# A nanobody at the surface of an arsenate reductase

The target was an arsenate reductase from Methanomicrobiales, a member of an enzyme class that reduces arsenate to arsenite. The site comprised a short helix and neighbouring loops, with charged and nonpolar side chains close together. No experiment entered this work: every structure and every effect on binding was a computational prediction.

Target sequence: MKQKVLFIGTNNAARTQMAEGYLRARYGDRYEACSAGIAPTALDPLAARMMGEIGVDISKQRAKDLALFDGKEMDYVVVLCAGGVCPMFPWAKETIHVDFPDPGRATGTPDKVMAAYRRSRDAVTAWLDGRFGVK

Starting nanobody: QVKLEESGGGLVQAGRSLRLSCAASEHLSSLFSMGWFRQAPGKERESVAVITISTGSTSYADSVKGRFTISRDNAKKTLYLQMNSLKPEDTAVYYCAARGYNSFKFGSWGQGTQVTVSS

The predicted pose of the binder on its target:
């Protein structure tokens, strides 16, 4: 039986979408991945592009409001927020707080922006490998 | 505390459409998000559709995606749910709800309007 993992962020646009896609693609035999935001926008196309570079297709994923998960029990909830004011998800068996670089704040040349997205992707995927990839 | 009042429910044949309305007692710009929720007999209440007021960003439950559309009219202080291609499984009491800027929860709820879809 797969364990359920919900990634919660603010916009559900980049970091949480990359996390959902990566966990599903690499560890989907053990985990059922989903993601949501408290102020959803849309899937970030640069995040999709960066995941495509490592063979993970997230192009069909969508930003979703956290309210769609009310009452749905999760084995793990991973909250991507810094500081003390984070959304509560009361249907989680375990809640994990983790902070990843926000690639949406990057400015500069296209190459610099892309590098920021790769750094964020690499931080997310490395963390997931360490947390969920170990047997 | 915003007051919410739903209308537009009723009995409708499968395949037909209904439009639900939710009148709010204050300007929608004072609210962070609004949504439609439903509860069928013997089932837990579930989220149907949510809209973030400032951005217009919308989210839908998989069971209604492509058939239902959430929208709002700021001038009329009204939230809408356009429900197309209705199925008997859509039969439920439909609730309008709102979330303020300082809350992660939908704290204001209407009394609900019954939607019954006959085959």
């Amino acid at each position: 039986m797969k364990q359920k993992v919900l990634f919660i962020g603010t916009n559900n646009a980049a970091r949480t979408q990359m996390a959902e896609g990566y966990l599903r693609a690499r560890y989907g035999d053990r985990y059922e991945a989903c993601s949501a935001g408290i102020a959803p926008t849309a899937l970030d196309p640069l995040a999709a592009r960066m995941m495509g570079e490592i063979g993970v297709d997230i192009s069909k994923q969508r930003a979703k409001d956290l309210a769609l998960f009310d009452g749905k029990e999760m084995d793990y909830v991973v909250v991507l927020c810094a500081g003390g004011v984070c959304p509560m998800f009361p249907w989680a068996k375990e809640t994990i707080h983790v902070d990843f670089p926000d690639p949406g704040r990057a400015t500069g040349t296209p190459d610099k922006v892309m590098a920021a997205y790769r750094r964020s992707r690499d931080a997310v995927t490395a963390w997931l490998d360490g947390r969920f990839g170990v047997k | 505390q915003v007051k919410l009042e739903e209308s537009g429910g009723g009995l409708v044949q499968a395949g037909r459409s209904l439009r639900l309305s939710c009148a709010a007692s204050e300007h929608l710009s004072s609210l962070f998000s609004m949504g439609w929720f439903r509860q069928a007999p013997g089932k837990e209440r579930e989220s149907v559709a949510v809209i973030t007021i400032s951005t217009g960003s919308t989210s839908y439950a998989d069971s209604v995606k492509g058939r239902f559309t959430i929208s709002r009219d700021n001038a009329k202080k009204t939230l809408y749910l356009q429900m197309n291609s209705l199925k008997p499984e859509d039969t439920a009491v439909y609730y309008c709800a709102a979330r303020g800027y300082n809350s992660f929860k939908f704290g204001s709820w209407g009394q609900g309007t019954q939607v019954t879809v006959s085959s």

Residues are numbered sequentially along each chain, not by an antibody scheme. At the start, the binder's CDR2 and framework lay against target T41 and K64–L68. Its CDR1 touched target A39, and its CDR3 reached target I38, A67 and V85–P87. Each variant was made from the running best, initially this design, and compared with it.

## CDR2 and the target's K64–L68 segment

The first variant, T52->H + S59->G, was predicted to destabilize the complex greatly. Binder T52 had only grazed target P40 and D65, whereas S59 had rested against K64, D65 and L68 and hydrogen-bonded to the D65 backbone. No reliable pose emerged. Glycine lacks a hydroxyl and histidine needs more room than threonine, so either change could have been responsible.

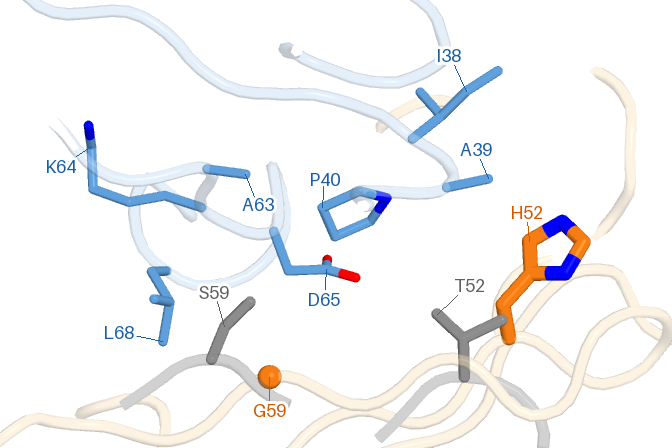
T52->H + S59->G near target P40, K64, D65 and L68, with old side chains gray, new ones orange and target residues blue. Dashes in these pictures mark polar contacts in a single prediction; the text goes by what most predictions agree on, which may be fewer bonds.

T52->I + S59->G + R99->K was far inferior by the score and could not be placed with confidence. Besides removing the serine again, it altered binder R99, which had hydrogen-bonded to the backbone of target I38. Lysine keeps the charge but not arginine's spread of hydrogen-bond donors. The three effects could not be separated.

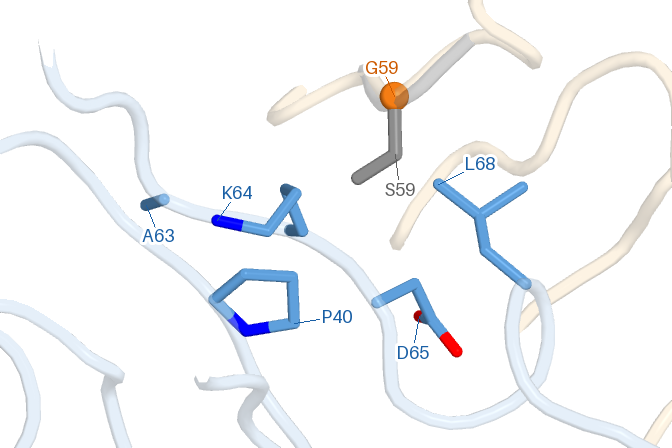
S59->G beside target K64, D65 and L68, with the variant laid onto the earlier pose.

On its own, V50->A was predicted to destabilize the complex severely. Binder V50 had packed against target D65, and the alanine variant had no dependable pose. Only two methyl groups were removed, which suggested that valine filled space the interface needed or supported the CDR2 strand.

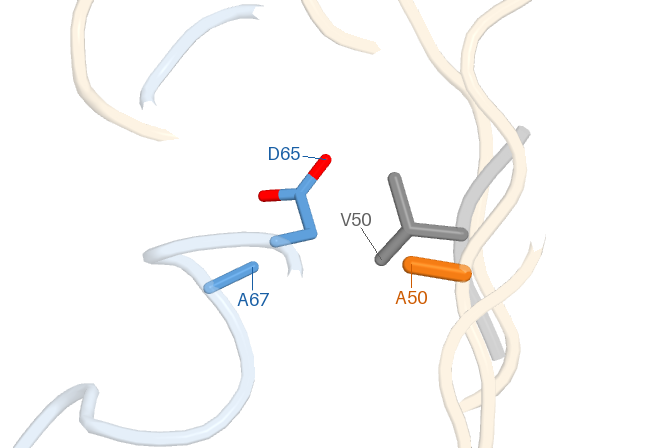
V50->A beside target D65 and A67.

The score placed V50->R + S59->H far below the running best. An arginine near target D65 might seem to offer a salt bridge, but no credible pose was found. Both changes put larger side chains where compact ones had met that aspartate, so crowding was a plausible cause.

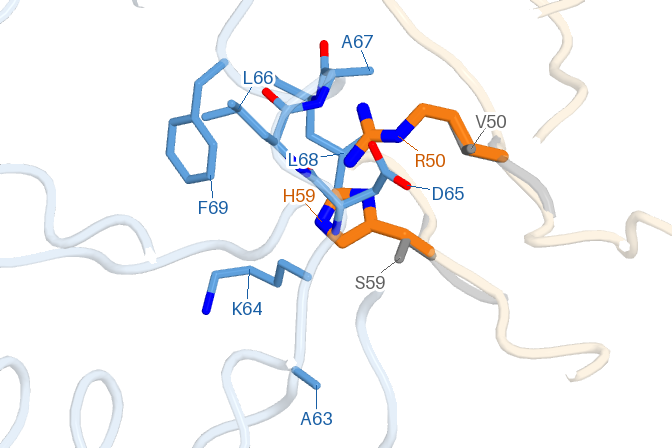
V50->R + S59->H along target K64–L68, with the variant laid onto the earlier pose.

## CDR1 and its neighbours at the I38–P40 loop

For F32->R + T52->P + S59->D, a large destabilization was predicted, and the binder's position was left uncertain. Binder F32 had lain against target A39, a nonpolar partner with little to offer arginine. Proline could also have distorted CDR2, and aspartate at binder position 59 would have brought a negative charge close to target D65.

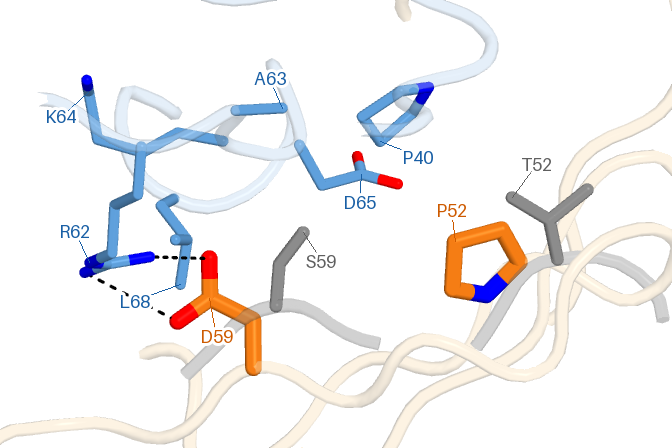
T52->P + S59->D near target P40, K64, D65 and L68.

F32->A + T52->S + G107->D also proved far inferior by the score, with no trustworthy pose. It trimmed the binder side chains facing target A39 and P40. Binder G107 had made no lasting target contact, but replacing a glycine can restrict a loop, so that change could not be dismissed.

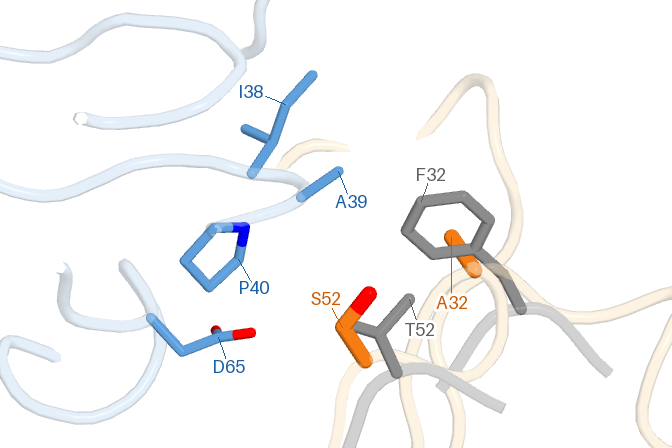
F32->A + T52->S near target I38, A39, P40 and D65.

The pair F32->I + F106->Y was predicted to destabilize the complex sharply. The two binder phenylalanines had rested on target A39 and A67, respectively, and the variant gave no clear binding mode. A poorer fit of branched isoleucine, or a tyrosine hydroxyl without a partner, could have accounted for this.

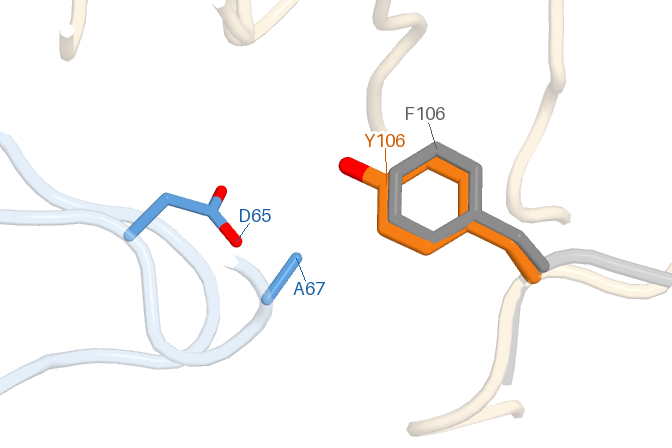
F106->Y beside target D65 and A67.

## CDR2 against P40 and T41

S57->I + N102->L was superior by the score and became the running best. Binder S57 had hydrogen-bonded to the backbone of target T41, whereas I57 packed against both P40 and T41. A proline ring and a threonine methyl group suit an aliphatic partner, and this may have outweighed the lost bond. Binder position 102 had no persistent contact before or after, although an indirect contribution remained possible.

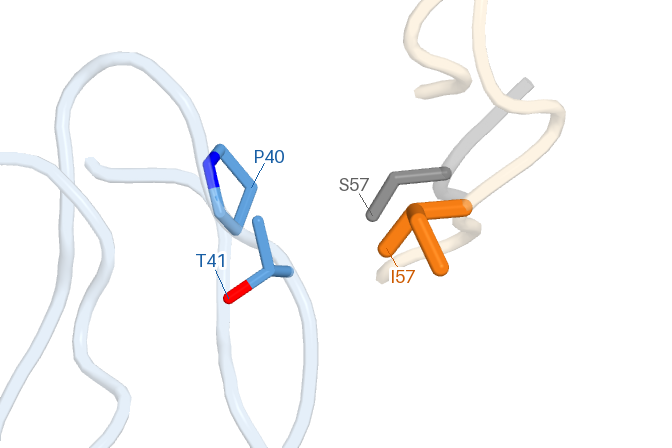
S57->I beside target P40 and T41.

With I57->V + S59->M, the prediction was a strongly destabilized complex and no reliable pose. Valine shortened the binder side chain lying on target P40 and T41, while methionine replaced the small hydroxyl-bearing residue beside the D65 backbone. Every replacement of binder S59 had accompanied a large loss, though none had been tested alone.

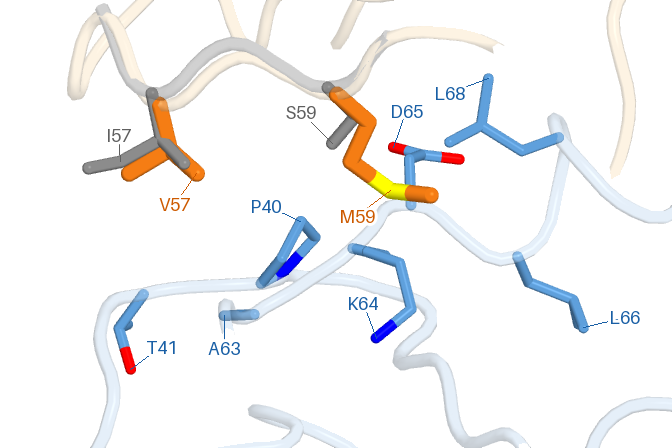
I57->V + S59->M near target P40, T41, K64, D65 and L68, with the variant laid onto the earlier pose.

## CDR3 and the surrounding target loops

F32->P + R99->Y + F104->L fell far behind by the score and could not be docked convincingly. It altered three binder contacts at once: F32 on target A39, the R99 hydrogen bond to the I38 backbone, and the F104 ring against I38, V85 and P87. No single culprit could be assigned.

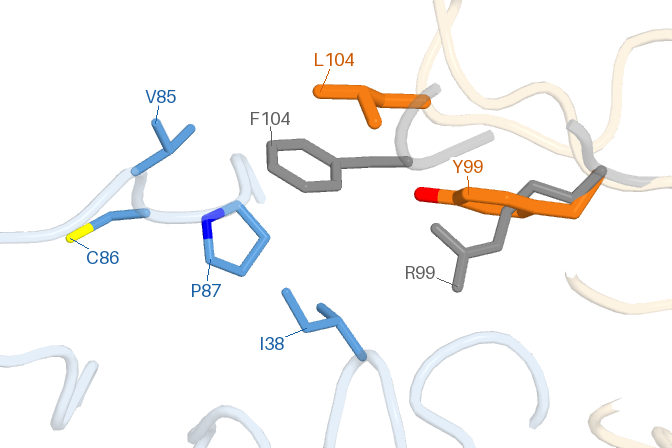
R99->Y + F104->L near target I38 and V85–P87, with the variant laid onto the earlier pose.

The single change F104->S was predicted to destabilize the complex greatly, again leaving the pose unresolved. Serine could hardly cover the nonpolar surface of target I38, V85 and P87 as the ring had. This isolated result suggested that binder position 104 needed hydrophobic bulk.

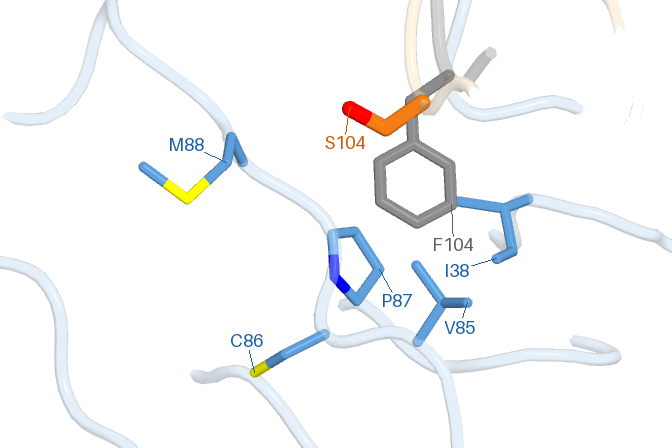
F104->S near target I38 and V85–M88.

F106->I was predicted to stabilize the complex and was carried forward. Binder F106 had lain on target A67, but in a shifted pose I106 packed against D70 and hydrogen-bonded to it through its own backbone. Binder F37 gained contact with target D70, and F32 with I38. The hydrogen bond from binder S47 moved from the backbone of target A67 to that of L68, and S59 stopped packing on D65. The smaller side chain apparently let the whole binder settle differently.

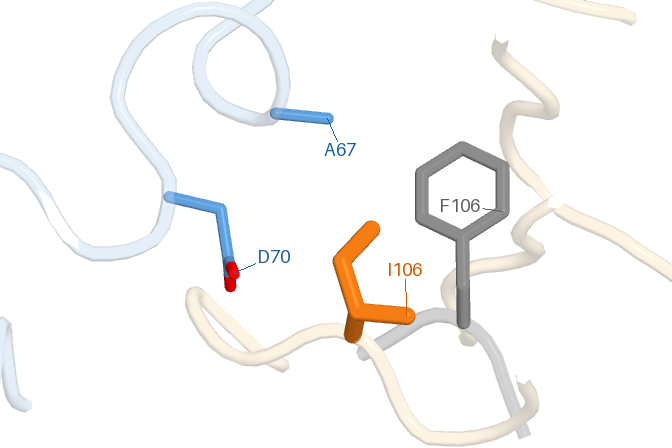
F106->I beside target A67 and D70.

By the score, S33->I + L102->F was far inferior to this new running best, and its pose was indeterminate. Binder S33 had hydrogen-bonded to target D65, which an isoleucine side chain cannot do. Binder L102 had only brushed target I38. Leaving the carboxylate short of a partner was a reasonable explanation, but the larger ring might also have interfered.

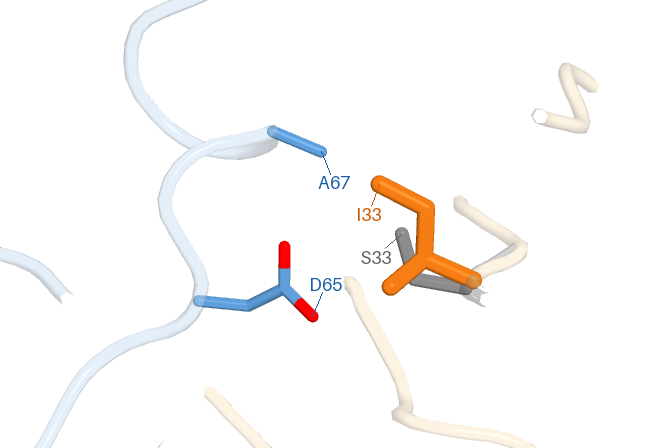
S33->I near target D65 and A67, with the variant laid onto the earlier pose.

## Binder positions 55 and 104 on either side of the site

T55->M + F104->Y was predicted to destabilize the complex, though less severely. In the running best, binder T55 hydrogen-bonded to the backbone of target P40, and F104 sat against L66 and P87–P90. The variant bound differently in the model: M55 lay on target R119 and D122, and Y104 just reached A25 and R26. Losing one hydroxyl at a backbone contact, or adding another at a nonpolar patch, may have disfavored the earlier pose.

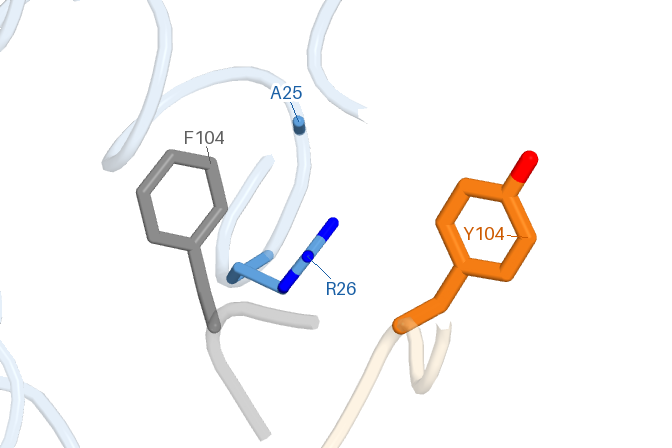
F104->Y near target A25 and R26, with the old binder laid onto the new pose.

T55->S + F104->W left the score essentially unchanged and was not kept. Binder W104 packed against target P87, M88, P90 and W91 and hydrogen-bonded to the M88 backbone, but gave up the contacts with L66 and F89. Binder S55 only skimmed target P40, without threonine's hydrogen bond. The gains and losses may have cancelled.

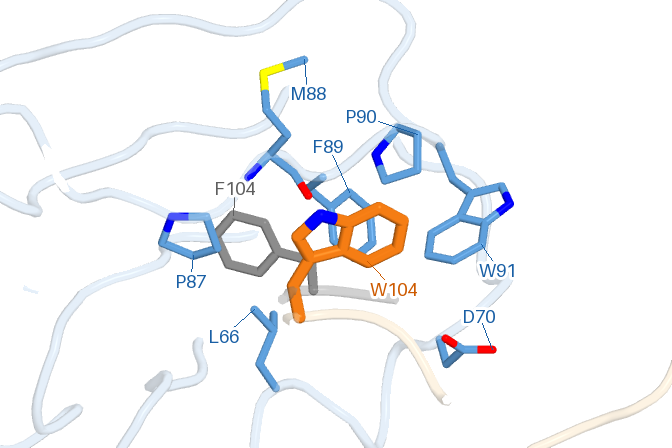
F104->W among target L66 and P87–W91.

T55->S + G100->Q + F104->W was predicted to stabilize the complex greatly and became the running best. Binder S55 kept the hydrogen bond to the backbone of target P40, and W104 lay on M88, P90 and W91, a good nonpolar bed for an indole. Binder F32 lost its contacts with target I38 and A39, and I106 lost its backbone bond to D70.

Only G100->Q distinguished this variant from the preceding one, so it made the difference in this background. Yet binder position 100 had no stable target contact as either residue, and the contacts did not explain the gain. Replacing a flexible glycine may have steadied CDR3.

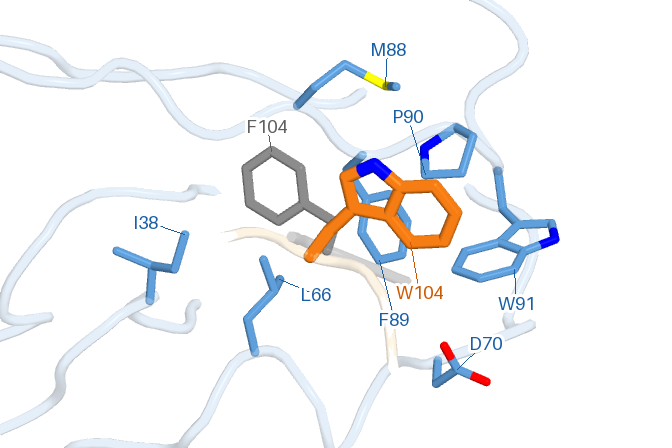
F104->W near target M88, P90 and W91.

## The assembled interface

That last variant was the best overall, far superior to the start by the score and with a confidently predicted interface. It carried T55->S + S57->I + G100->Q + N102->L + F104->W + F106->I.

Final nanobody: QVKLEESGGGLVQAGRSLRLSCAASEHLSSLFSMGWFRQAPGKERESVAVITISSGITSYADSVKGRFTISRDNAKKTLYLQMNSLKPEDTAVYYCAARQYLSWKIGSWGQGTQVTVSS

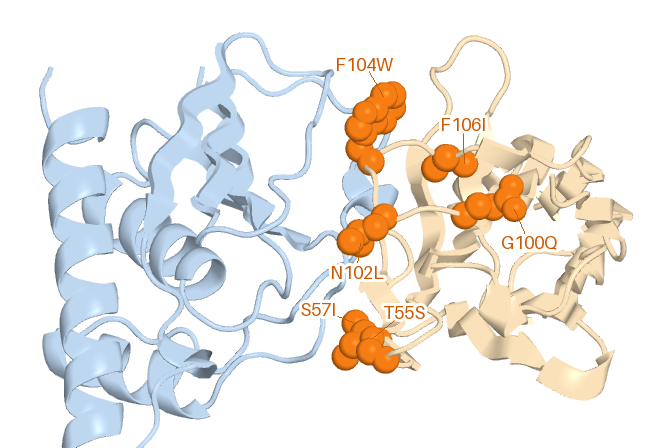
The whole final complex, with the target pale blue, the binder pale orange and side chains that differ from the start as orange spheres.

## What the target asks of a binder

The predictions favored compact side chains and hydrogen-bond donors around target D65. In the final model, binder T52 hydrogen-bonded to it, R99 formed a salt bridge with it, and S59 bonded to its backbone, while V50 packed across D65, A67 and L68. Binder S47, S55 and R99 also engaged the target backbone at L68, P40 and I38, respectively.

Around this polar centre, the predictions favored nonpolar packing: binder I57 on target T41, L102 on I38, and F37 and I106 against D70. Position 104 suited a large, mostly nonpolar ring, finally tryptophan on target M88, P90 and W91. That tryptophan and S55 accompanied a gain only when glutamine occupied binder position 100.

The clearest changes to avoid were shrinking binder V50 to alanine and F104 to serine, each predicted to be very costly alone. Replacing binder F32, S33, T52, S59 or R99, or introducing M55 with Y104, was also disfavored, but that evidence came only from combined changes.